# Tuning a minibinder against a BRCT domain-containing protein

The target, from a BRCT domain-containing protein of Rozella allomycis: MARTAKFLVALCRGIPILNRKWLEDSAVMNSFQPYDSYYLKDSAAEKKYGFKLRESLKSANENLLFKNIVIYITEGVKPDANTLRTIIQAAGGRIVTELDANINSEEKLIIISCDDDQKIWHEINEMSGLPIHSAEFILTGVLRQKVEFENHILLNK

The starting minibinder, 66 residues long: MIDEKVIEEMIEKMKEGMSEEDKKNFKLYIDPEDEYSEEEKKMIEEGLKEAAKNGVPPSLIKDKKN

Computed backbone of the complex, before any changes:
Amino acid sequence: MARTAKFLVALCRGIPILNRKWLEDSAVMNSFQPYDSYYLKDSAAEKKYGFKLRESLKSANENLLFKNIVIYITEGVKPDANTLRTIIQAAGGRIVTELDANINSEEKLIIISCDDDQKIWHEINEMSGLPIHSAEFILTGVLRQKVEFENHILLNK
Amino acid sequence: MIDEKVIEEMIEKMKEGMSEEDKKNFKLYIDPEDEYSEEEKKMIEEGLKEAAKNGVPPSLIKDKKN
Repeated sequence: MARTAKFLVALCRGIPILNRKWLEDSAVMNSFQPYDSYYLKDSAAEKKYGFKLRESLKSANENLLFKNIVIYITEGVKPDANTLRTIIQAAGGRIVTELDANINSEEKLIIISCDDDQKIWHEINEMSGLPIHSAEFILTGVLRQKVEFENHILLNK
Repeated sequence: MIDEKVIEEMIEKMKEGMSEEDKKNFKLYIDPEDEYSEEEKKMIEEGLKEAAKNGVPPSLIKDKKN
């Protein structure tokens, strides 16, 4: 299992995530097999990132993880903003390109940056009064299906 | 990345004979691993076409009432 955009989008949409043996066995049998024994299992990834895939998929079917979450991403962040936008939008969030974008009272702004963009962190902090998170706020947050306001922090407020 | 495209192509070919309702409601993600050989890809694609002729079992269609 890799944390690709396509994997994370599939998780956000709560669709079945299967081992490719499902394709192979369905082809051999000439019949689409039940999913039961084919759900992806990756204990190493679950331990590494602190999540249970089956529980995360259940949460994604019940909730939009980033509903009312507005995300500002600095230029140097990896993966790139177009990749992250795909994931954020699948989870019900939105991206803004400016810190002073219109944000309604129900929304929360999250700032995503990276070490390569350190030069602008002081200015962002002065303008917003908000902490700065790494991209792990999105990537690990999707795996866990949690909005981790107090984690993945590069700069405290 | 190449493995993701091969899997996607297999799934699209698998779906070509399905009704629009089945295409909409039969959604899954297949985890890519190692590359398939061309022989494996051909065998899988042929077998999945035959599976599609036998129809999508109701148990694999998302249940709207749950």

The site combines target helices and loops. Target Pro16 and Leu18 offer backbone hydrogen bonds to a binder loop, beside a surface formed by target Lys6, Phe7, Ala10 and Ile17. The target's Leu18, Trp22, Leu23 and Phe32 supply further hydrophobic surface, while its Arg13, Arg20 and Glu24 add charge.

All structures and binding effects here are computed predictions, not measurements.

## Round 1: I30M and E50D

Binder Ile30, in a loop, rests against target Leu18, Arg20 and Leu23. Binder Glu50, in helix 3, touches target Asn30. Would I regret ordering I30M with E50D?

Prediction: Probably; modelled binding gets far worse.

The variant has no reliable placement on the target, so the starting design stays. Flexible methionine may fit less snugly than branched isoleucine, but either replacement could be responsible.

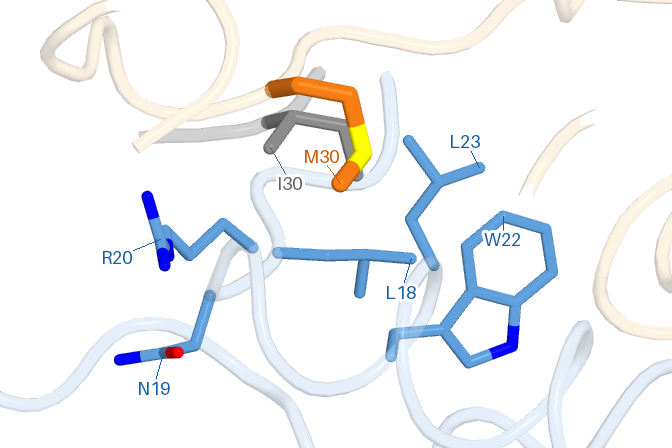
I30M beside target Leu18, Arg20 and Leu23, with the old side chain gray, the new one orange and target residues blue. Only one of the repeated predictions is pictured each time, with dashes for its possible hydrogen bonds; the description keeps to bonds found in a majority of the models.

## Round 2: K27E

Binder loop residue Lys27 only grazes target Ile15 and Pro16. Would one anticipate weaker binding from K27E?

Prediction: No; one would anticipate better binding, and K27E is carried forward.

Glu27 settles against target Ile15, and binder Lys62 gains a hydrogen bond to the backbone of target Arg13. A negative side chain plausibly suits the neighbourhood of that arginine better than a positive one.

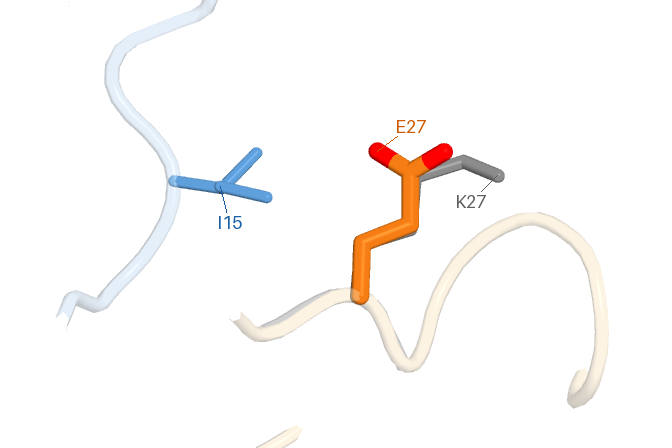
K27E beside target Ile15.

## Round 3: E33D and L48K

Binder loop residue Glu33 hydrogen-bonds to target Asn19 and touches Arg20. Binder Leu48, in helix 3, covers target Leu23, Ser26 and Ala27. What's the likely effect of E33D with L48K?

Prediction: Likely a large loss in binding, so neither is kept.

No dependable bound structure emerges. Putting lysine's charge against a largely nonpolar patch is a plausible cause, although the shorter acid could contribute.

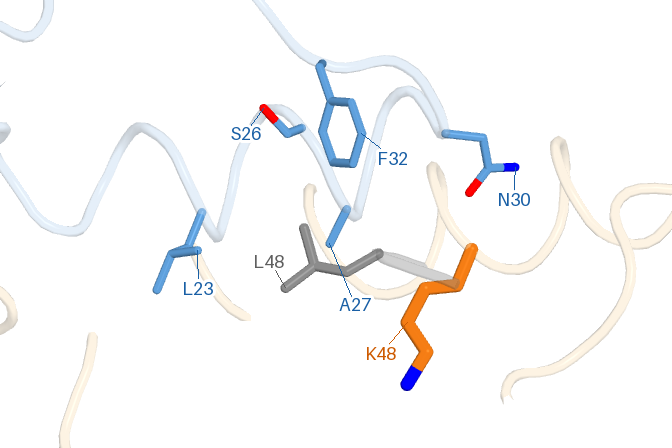
L48K near target Leu23, Ser26 and Ala27, with the variant laid onto the earlier design's pose.

## Round 4: Y29L and D31E

Binder Tyr29 lies against target Lys6, Phe7, Ala10 and Ile17, and its backbone pairs with target Pro16 and Leu18. In the same loop, Asp31 bonds backbone to backbone with target Leu18 and touches Leu40. What verdict would you give Y29L with D31E?

Prediction: Unfavourable; computed binding goes down, and the pair is dropped.

Leu29 keeps the backbone bonds but loses target Phe7. Glu31 retains the old contacts, and binder Glu4 gains a salt bridge to target Lys6. Losing the broad aromatic ring may be the cost, though D31E cannot be excluded.

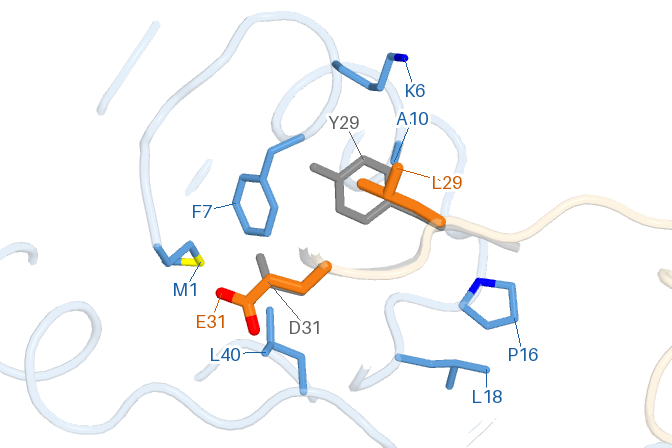
Y29L and D31E with target Lys6, Phe7, Leu18 and Leu40.

## Round 5: E4M and Y29L

Binder Glu4, in helix 1, leans on target Lys6, as does the ring of binder Tyr29. Is E4M with Y29L an order I'd regret?

Prediction: Probably; predicted binding is much weaker, and neither stays.

Met4 hardly reaches target Lys6, while Leu29 keeps all of tyrosine's partners, this time including target Phe7. Removing both an acid and a ring near that lysine may hurt, but the contacts do not explain so large a drop.

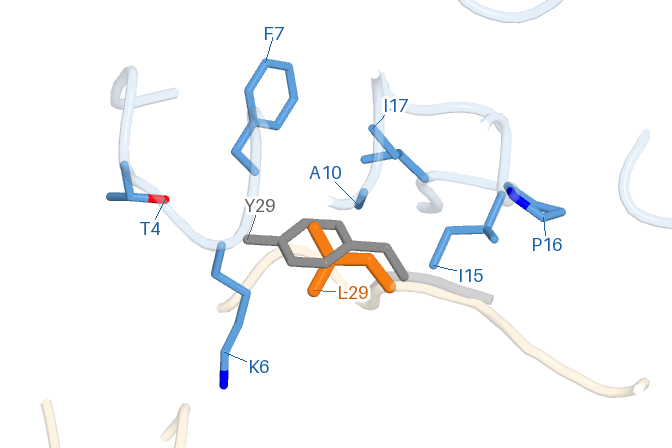
Y29L among target Lys6, Phe7, Ala10 and Ile17.

## Round 6: Y29V and E50H

Binder Tyr29 spans target Lys6, Phe7, Ala10 and Ile17, while binder Glu50 meets target Asn30. Would one expect Y29V with E50H to bind less well than the best design so far?

Prediction: Yes, far weaker binding is anticipated, and both are set aside.

Val29 retains its backbone bonds but no longer reaches target Lys6 or Phe7. His50 still touches target Asn30. Valine seems too short for this surface, though its effect is not isolated.

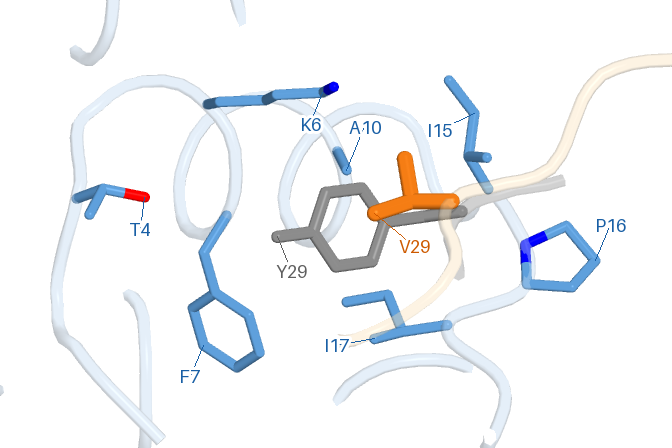
Y29V with target Lys6, Phe7, Ala10 and Ile17.

## Round 7: F26L and L60D

Both positions sit in binder loops: Phe26 contacts target Trp22 and Phe32, and Leu60 contacts target Phe32 and Tyr35. What are F26L and L60D likely to do?

Prediction: Likely weaken binding, so the best design so far stands.

Leu26 keeps its partners. Asp60 leaves target Phe32 and hydrogen-bonds to target Tyr39, but sits near the like charge of target Asp36. Among other shifts, binder Met18 also loses target Phe32, and binder Asp3 gains a salt bridge to target Arg20. Repulsion and poorer hydrophobic cover may outweigh the new polar bonds.

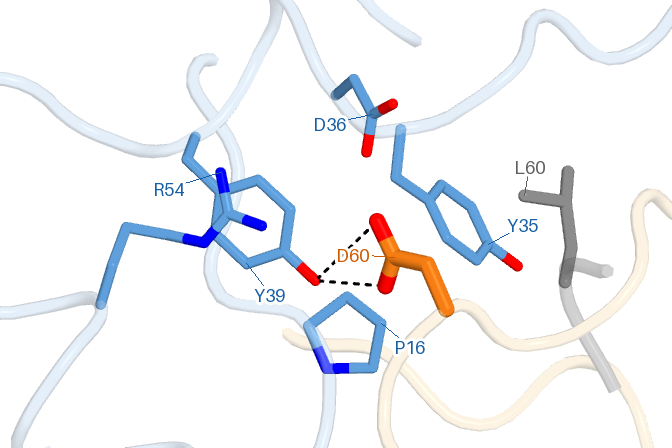
L60D near target Tyr35, Asp36 and Tyr39, with the old binder laid onto the new pose.

## Round 8: L60F

Binder Leu60 nestles against the rings of target Phe32 and Tyr35. What is your verdict on L60F alone?

Prediction: Unfavourable; modelled binding falls, and leucine stays.

Phe60 keeps those neighbours and adds target Trp22, while binder Leu28 trades target Leu18 for Tyr35. The larger ring may disturb nearby packing, so an added contact need not be a gain.

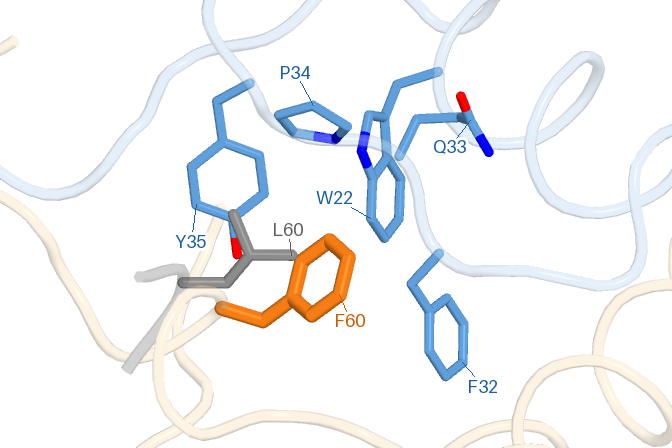
L60F beside target Trp22, Phe32 and Tyr35.

## Round 9: L28Y and Y29F

Binder loop residue Leu28 sits on target Leu18 and Trp22, and its neighbour Tyr29 covers the patch around target Phe7. Would I regret ordering L28Y with Y29F?

Prediction: Probably; binding is predicted to be far worse, and the pair is discarded.

Both new residues keep the old partners. Binder Ile30 gains target Trp22, but binder Met18 loses target Phe32 and binder Lys62 loses its bond to target Arg13. A bulky, more polar tyrosine at 28 may strain the fit.

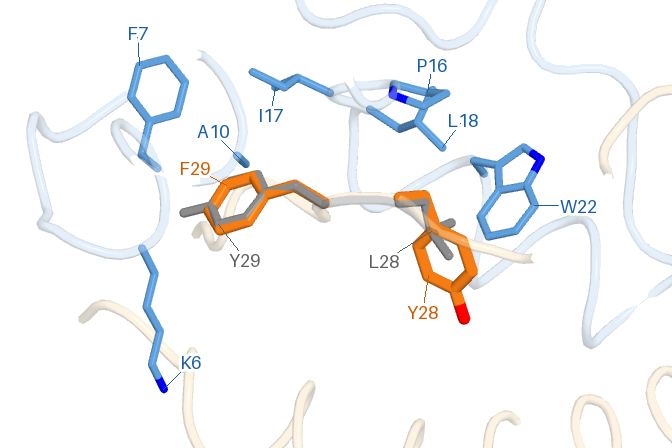
L28Y and Y29F with target Phe7, Ile17, Leu18 and Trp22.

## Round 10: Y29F and V56I

Binder Tyr29 faces target Lys6, Phe7, Ala10 and Ile17, and binder loop residue Val56 touches target Phe32. Would one anticipate poorer binding from Y29F with V56I?

Prediction: No; stronger binding is anticipated, and both enter the best design so far.

Their partners are unchanged, although binder Lys62 loses its bond to target Arg13. Isoleucine may cover target Phe32 more fully, but the credit belongs to the pair. The tyrosine hydroxyl appears dispensable, which casts suspicion on L28Y in round 9.

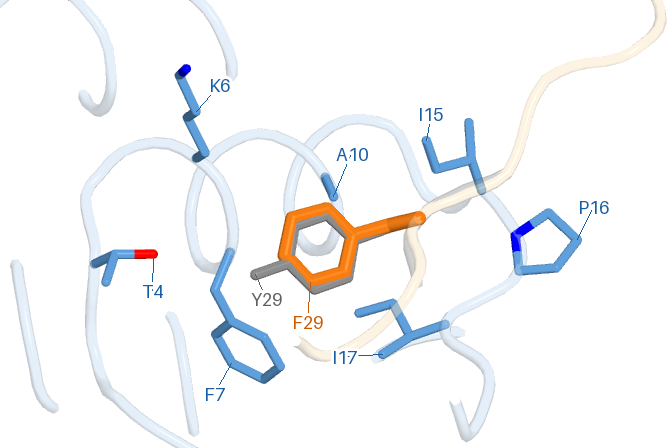
Y29F against target Lys6, Phe7, Ala10 and Ile17.

## Round 11: F29M

Binder Phe29 now covers that same patch, its backbone paired with target Pro16 and Leu18. What's the likely effect of F29M?

Prediction: Likely a steep loss in binding, so Phe29 is retained.

The variant cannot be placed with confidence. This lone replacement suggests that hydrophobicity is not enough and that a flat, rigid ring matters, consistent with the leucine and valine variants.

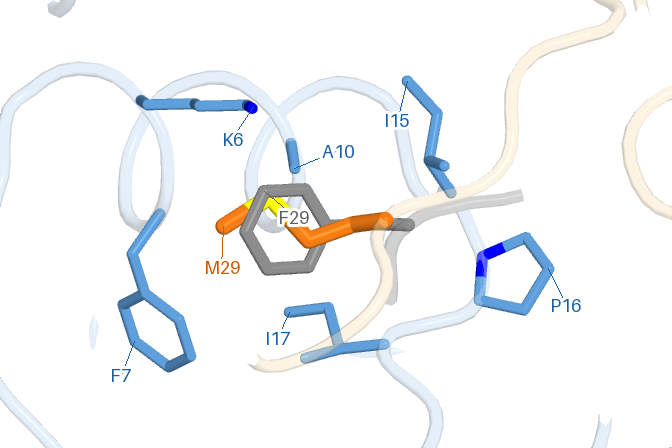
F29M with target Lys6, Phe7, Ala10 and Ile17.

## Round 12: F26M and N54I

Binder Phe26 meets target Trp22 and Phe32. Binder Asn54, in helix 3, hydrogen-bonds to the backbone of target Asn30. How would you judge F26M with N54I?

Prediction: Unfavourable; computed binding drops sharply, and neither is adopted.

The bound arrangement is too uncertain to read. Methionine gives up ring-to-ring packing and isoleucine's side chain cannot hydrogen-bond, so either could explain the loss.

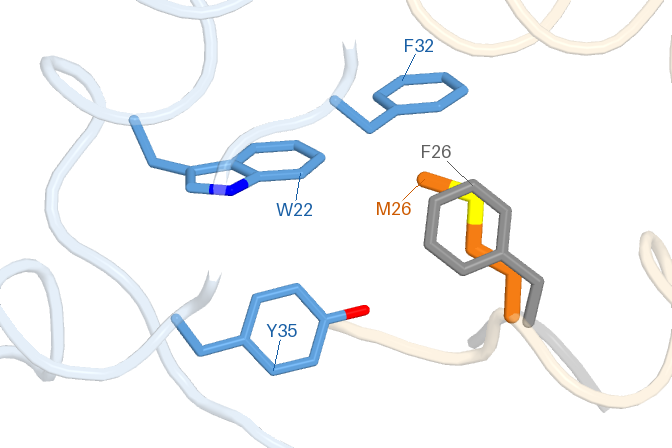
F26M near target Trp22, Phe32 and Tyr35.

## Round 13: F29Y and E35P

Binder Phe29 rests on the patch around target Phe7, while binder loop residue Glu35 just brushes target Arg20. Is F29Y with E35P something I'd regret ordering?

Prediction: No, it improves predicted binding, and both are carried forward.

The restored Tyr29 makes the same contacts as phenylalanine, and Pro35 has no lasting contact with the target. The contacts do not explain the gain. Proline may stiffen the loop in a useful shape, but the returning hydroxyl could also contribute.

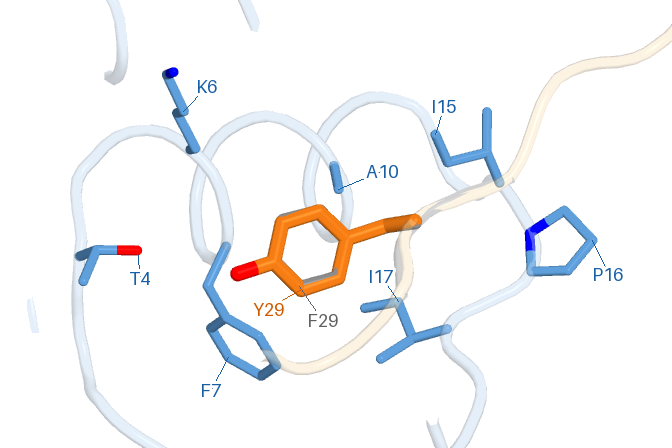
F29Y among target Lys6, Phe7, Ala10 and Ile17.

## Round 14: E4N and E33D

Binder Glu4 touches target Lys6, and binder Glu33 now forms a salt bridge with target Arg20. Would one anticipate weaker binding from E4N with E33D?

Prediction: No, comparable binding is anticipated, and the glutamates stay.

Asn4 scarcely meets target Lys6, and Asp33 touches target Arg20 without the salt bridge. These interactions seem to add little, making L48K the likelier cause of the loss in round 3.

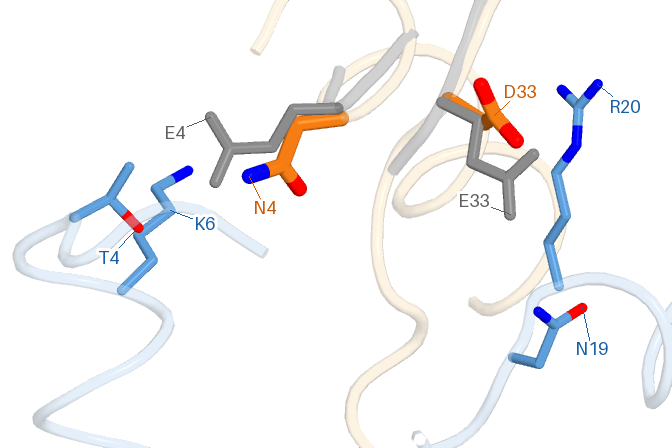
E4N and E33D with target Thr4, Lys6, Asn19 and Arg20.

## Round 15: E8P

Binder Glu8, in helix 1, lies against target Lys6 and forms a salt bridge with it. What is E8P likely to do?

Prediction: Likely no real change in binding, and it is not kept.

Pro8 makes no persistent target contact. The salt bridge may be worth little in competition with water, and proline's usual disruption of helices brings no evident penalty here.

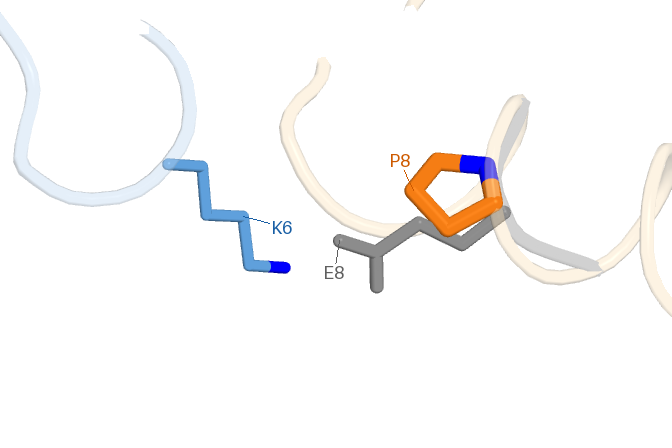
E8P beside target Lys6.

## Round 16: Y36E and L60F

Binder loop residue Tyr36 lies along target Arg20 and Glu24, hydrogen-bonding to the latter. Binder Leu60 touches target Phe32 and Tyr35. What verdict would you give Y36E with L60F?

Prediction: Unfavourable; modelled binding goes far down, and both are rejected.

No trustworthy complex is obtained. L60F was already costly alone in an earlier design. Y36E may deepen the loss by removing a ring and placing an acid near target Glu24.

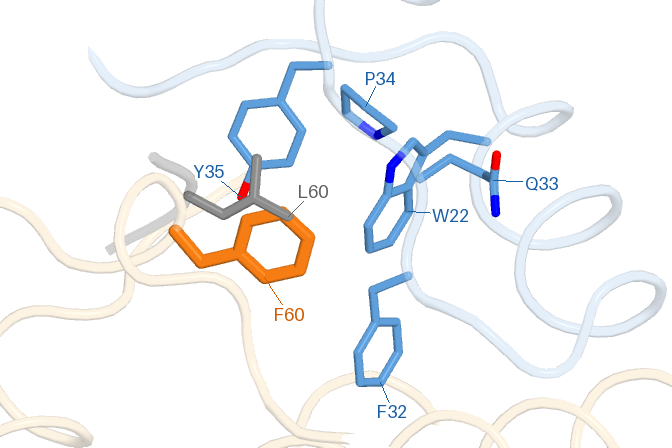
L60F with target Trp22, Phe32 and Tyr35.

## Round 17: E27R and P57N

Binder Glu27 touches target Ile15 and now forms a salt bridge with target Arg13. Binder loop residue Pro57 rests on target Phe32. Would I regret ordering E27R with P57N?

Prediction: Probably; expected binding is much worse, so neither is taken up.

Arg27 keeps target Ile15 but loses the bridge, Asn57 has no stable target contact, and binder Leu28 shifts from target Leu18 to Tyr35. A preference for negative charge at 27 would fit round 2, though losing proline's packing may matter too.

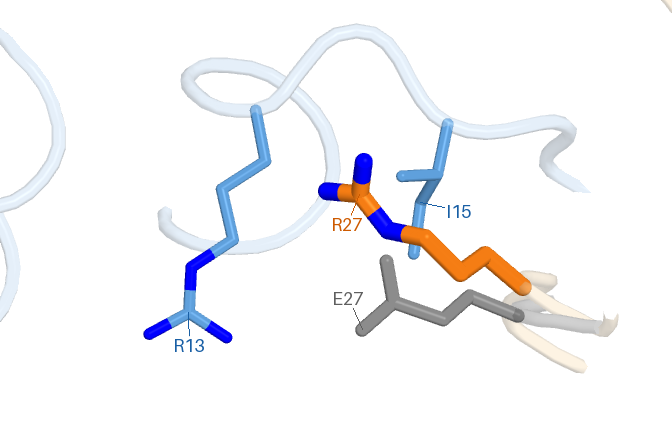
E27R beside target Arg13 and Ile15.

## Round 18: D34E

Binder loop residue Asp34 hydrogen-bonds to target Arg20 through its own backbone. Would one anticipate D34E binding less well than the best design so far?

Prediction: No, similar binding is anticipated, and Asp34 stays.

Glu34 makes the same bond. Presumably a longer side chain of equal charge matters little when the backbone supplies the contact.

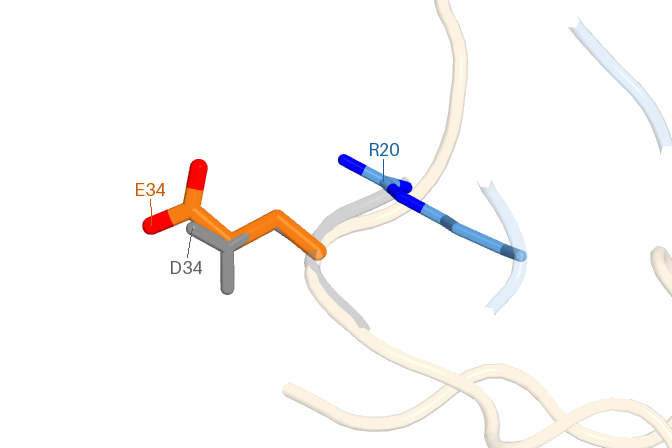
D34E beside target Arg20.

## The resulting design

The best design overall comes from round 13: MIDEKVIEEMIEKMKEGMSEEDKKNFELYIDPEDPYSEEEKKMIEEGLKEAAKNGIPPSLIKDKKN

It carries K27E, E35P and V56I, with position 29 back at tyrosine. Its modelled interface is confident, and it is predicted to bind far better than the starting design.

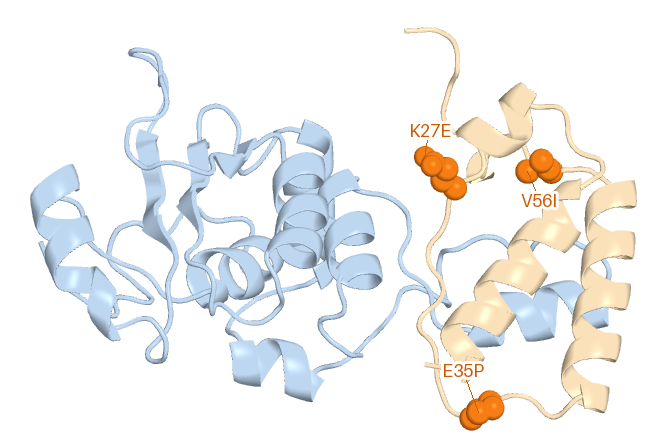
The final complex, with the target pale blue, the binder pale orange and the side chains changed by K27E, E35P and V56I as orange spheres.

## What this target wants from a binder

The predictions favor a binder loop whose backbone, at positions 29 and 31, pairs with the target's Pro16 to Leu18 stretch. Position 29 does best with tyrosine or phenylalanine, and position 27 with glutamate near target Arg13.

They also favor closely fitted hydrophobic cover: binder Leu28, Ile30 and Leu48 across target Leu18, Trp22 and Leu23, and binder Phe26, Ile56, Pro57 and Leu60 around target Phe32. Binder Pro35, Tyr36 and Asn54 look worth keeping too, although most of these preferences rest on paired replacements. Binder positions 4, 8, 33 and 34 tolerate the changes tried, without predicted gain.

The predictions argue most directly against a nonaromatic residue at 29, positive charge at 27 and a larger ring at 60. More tentatively, they discourage putting charges on the hydrophobic patches or acids beside target Glu24 and Asp36.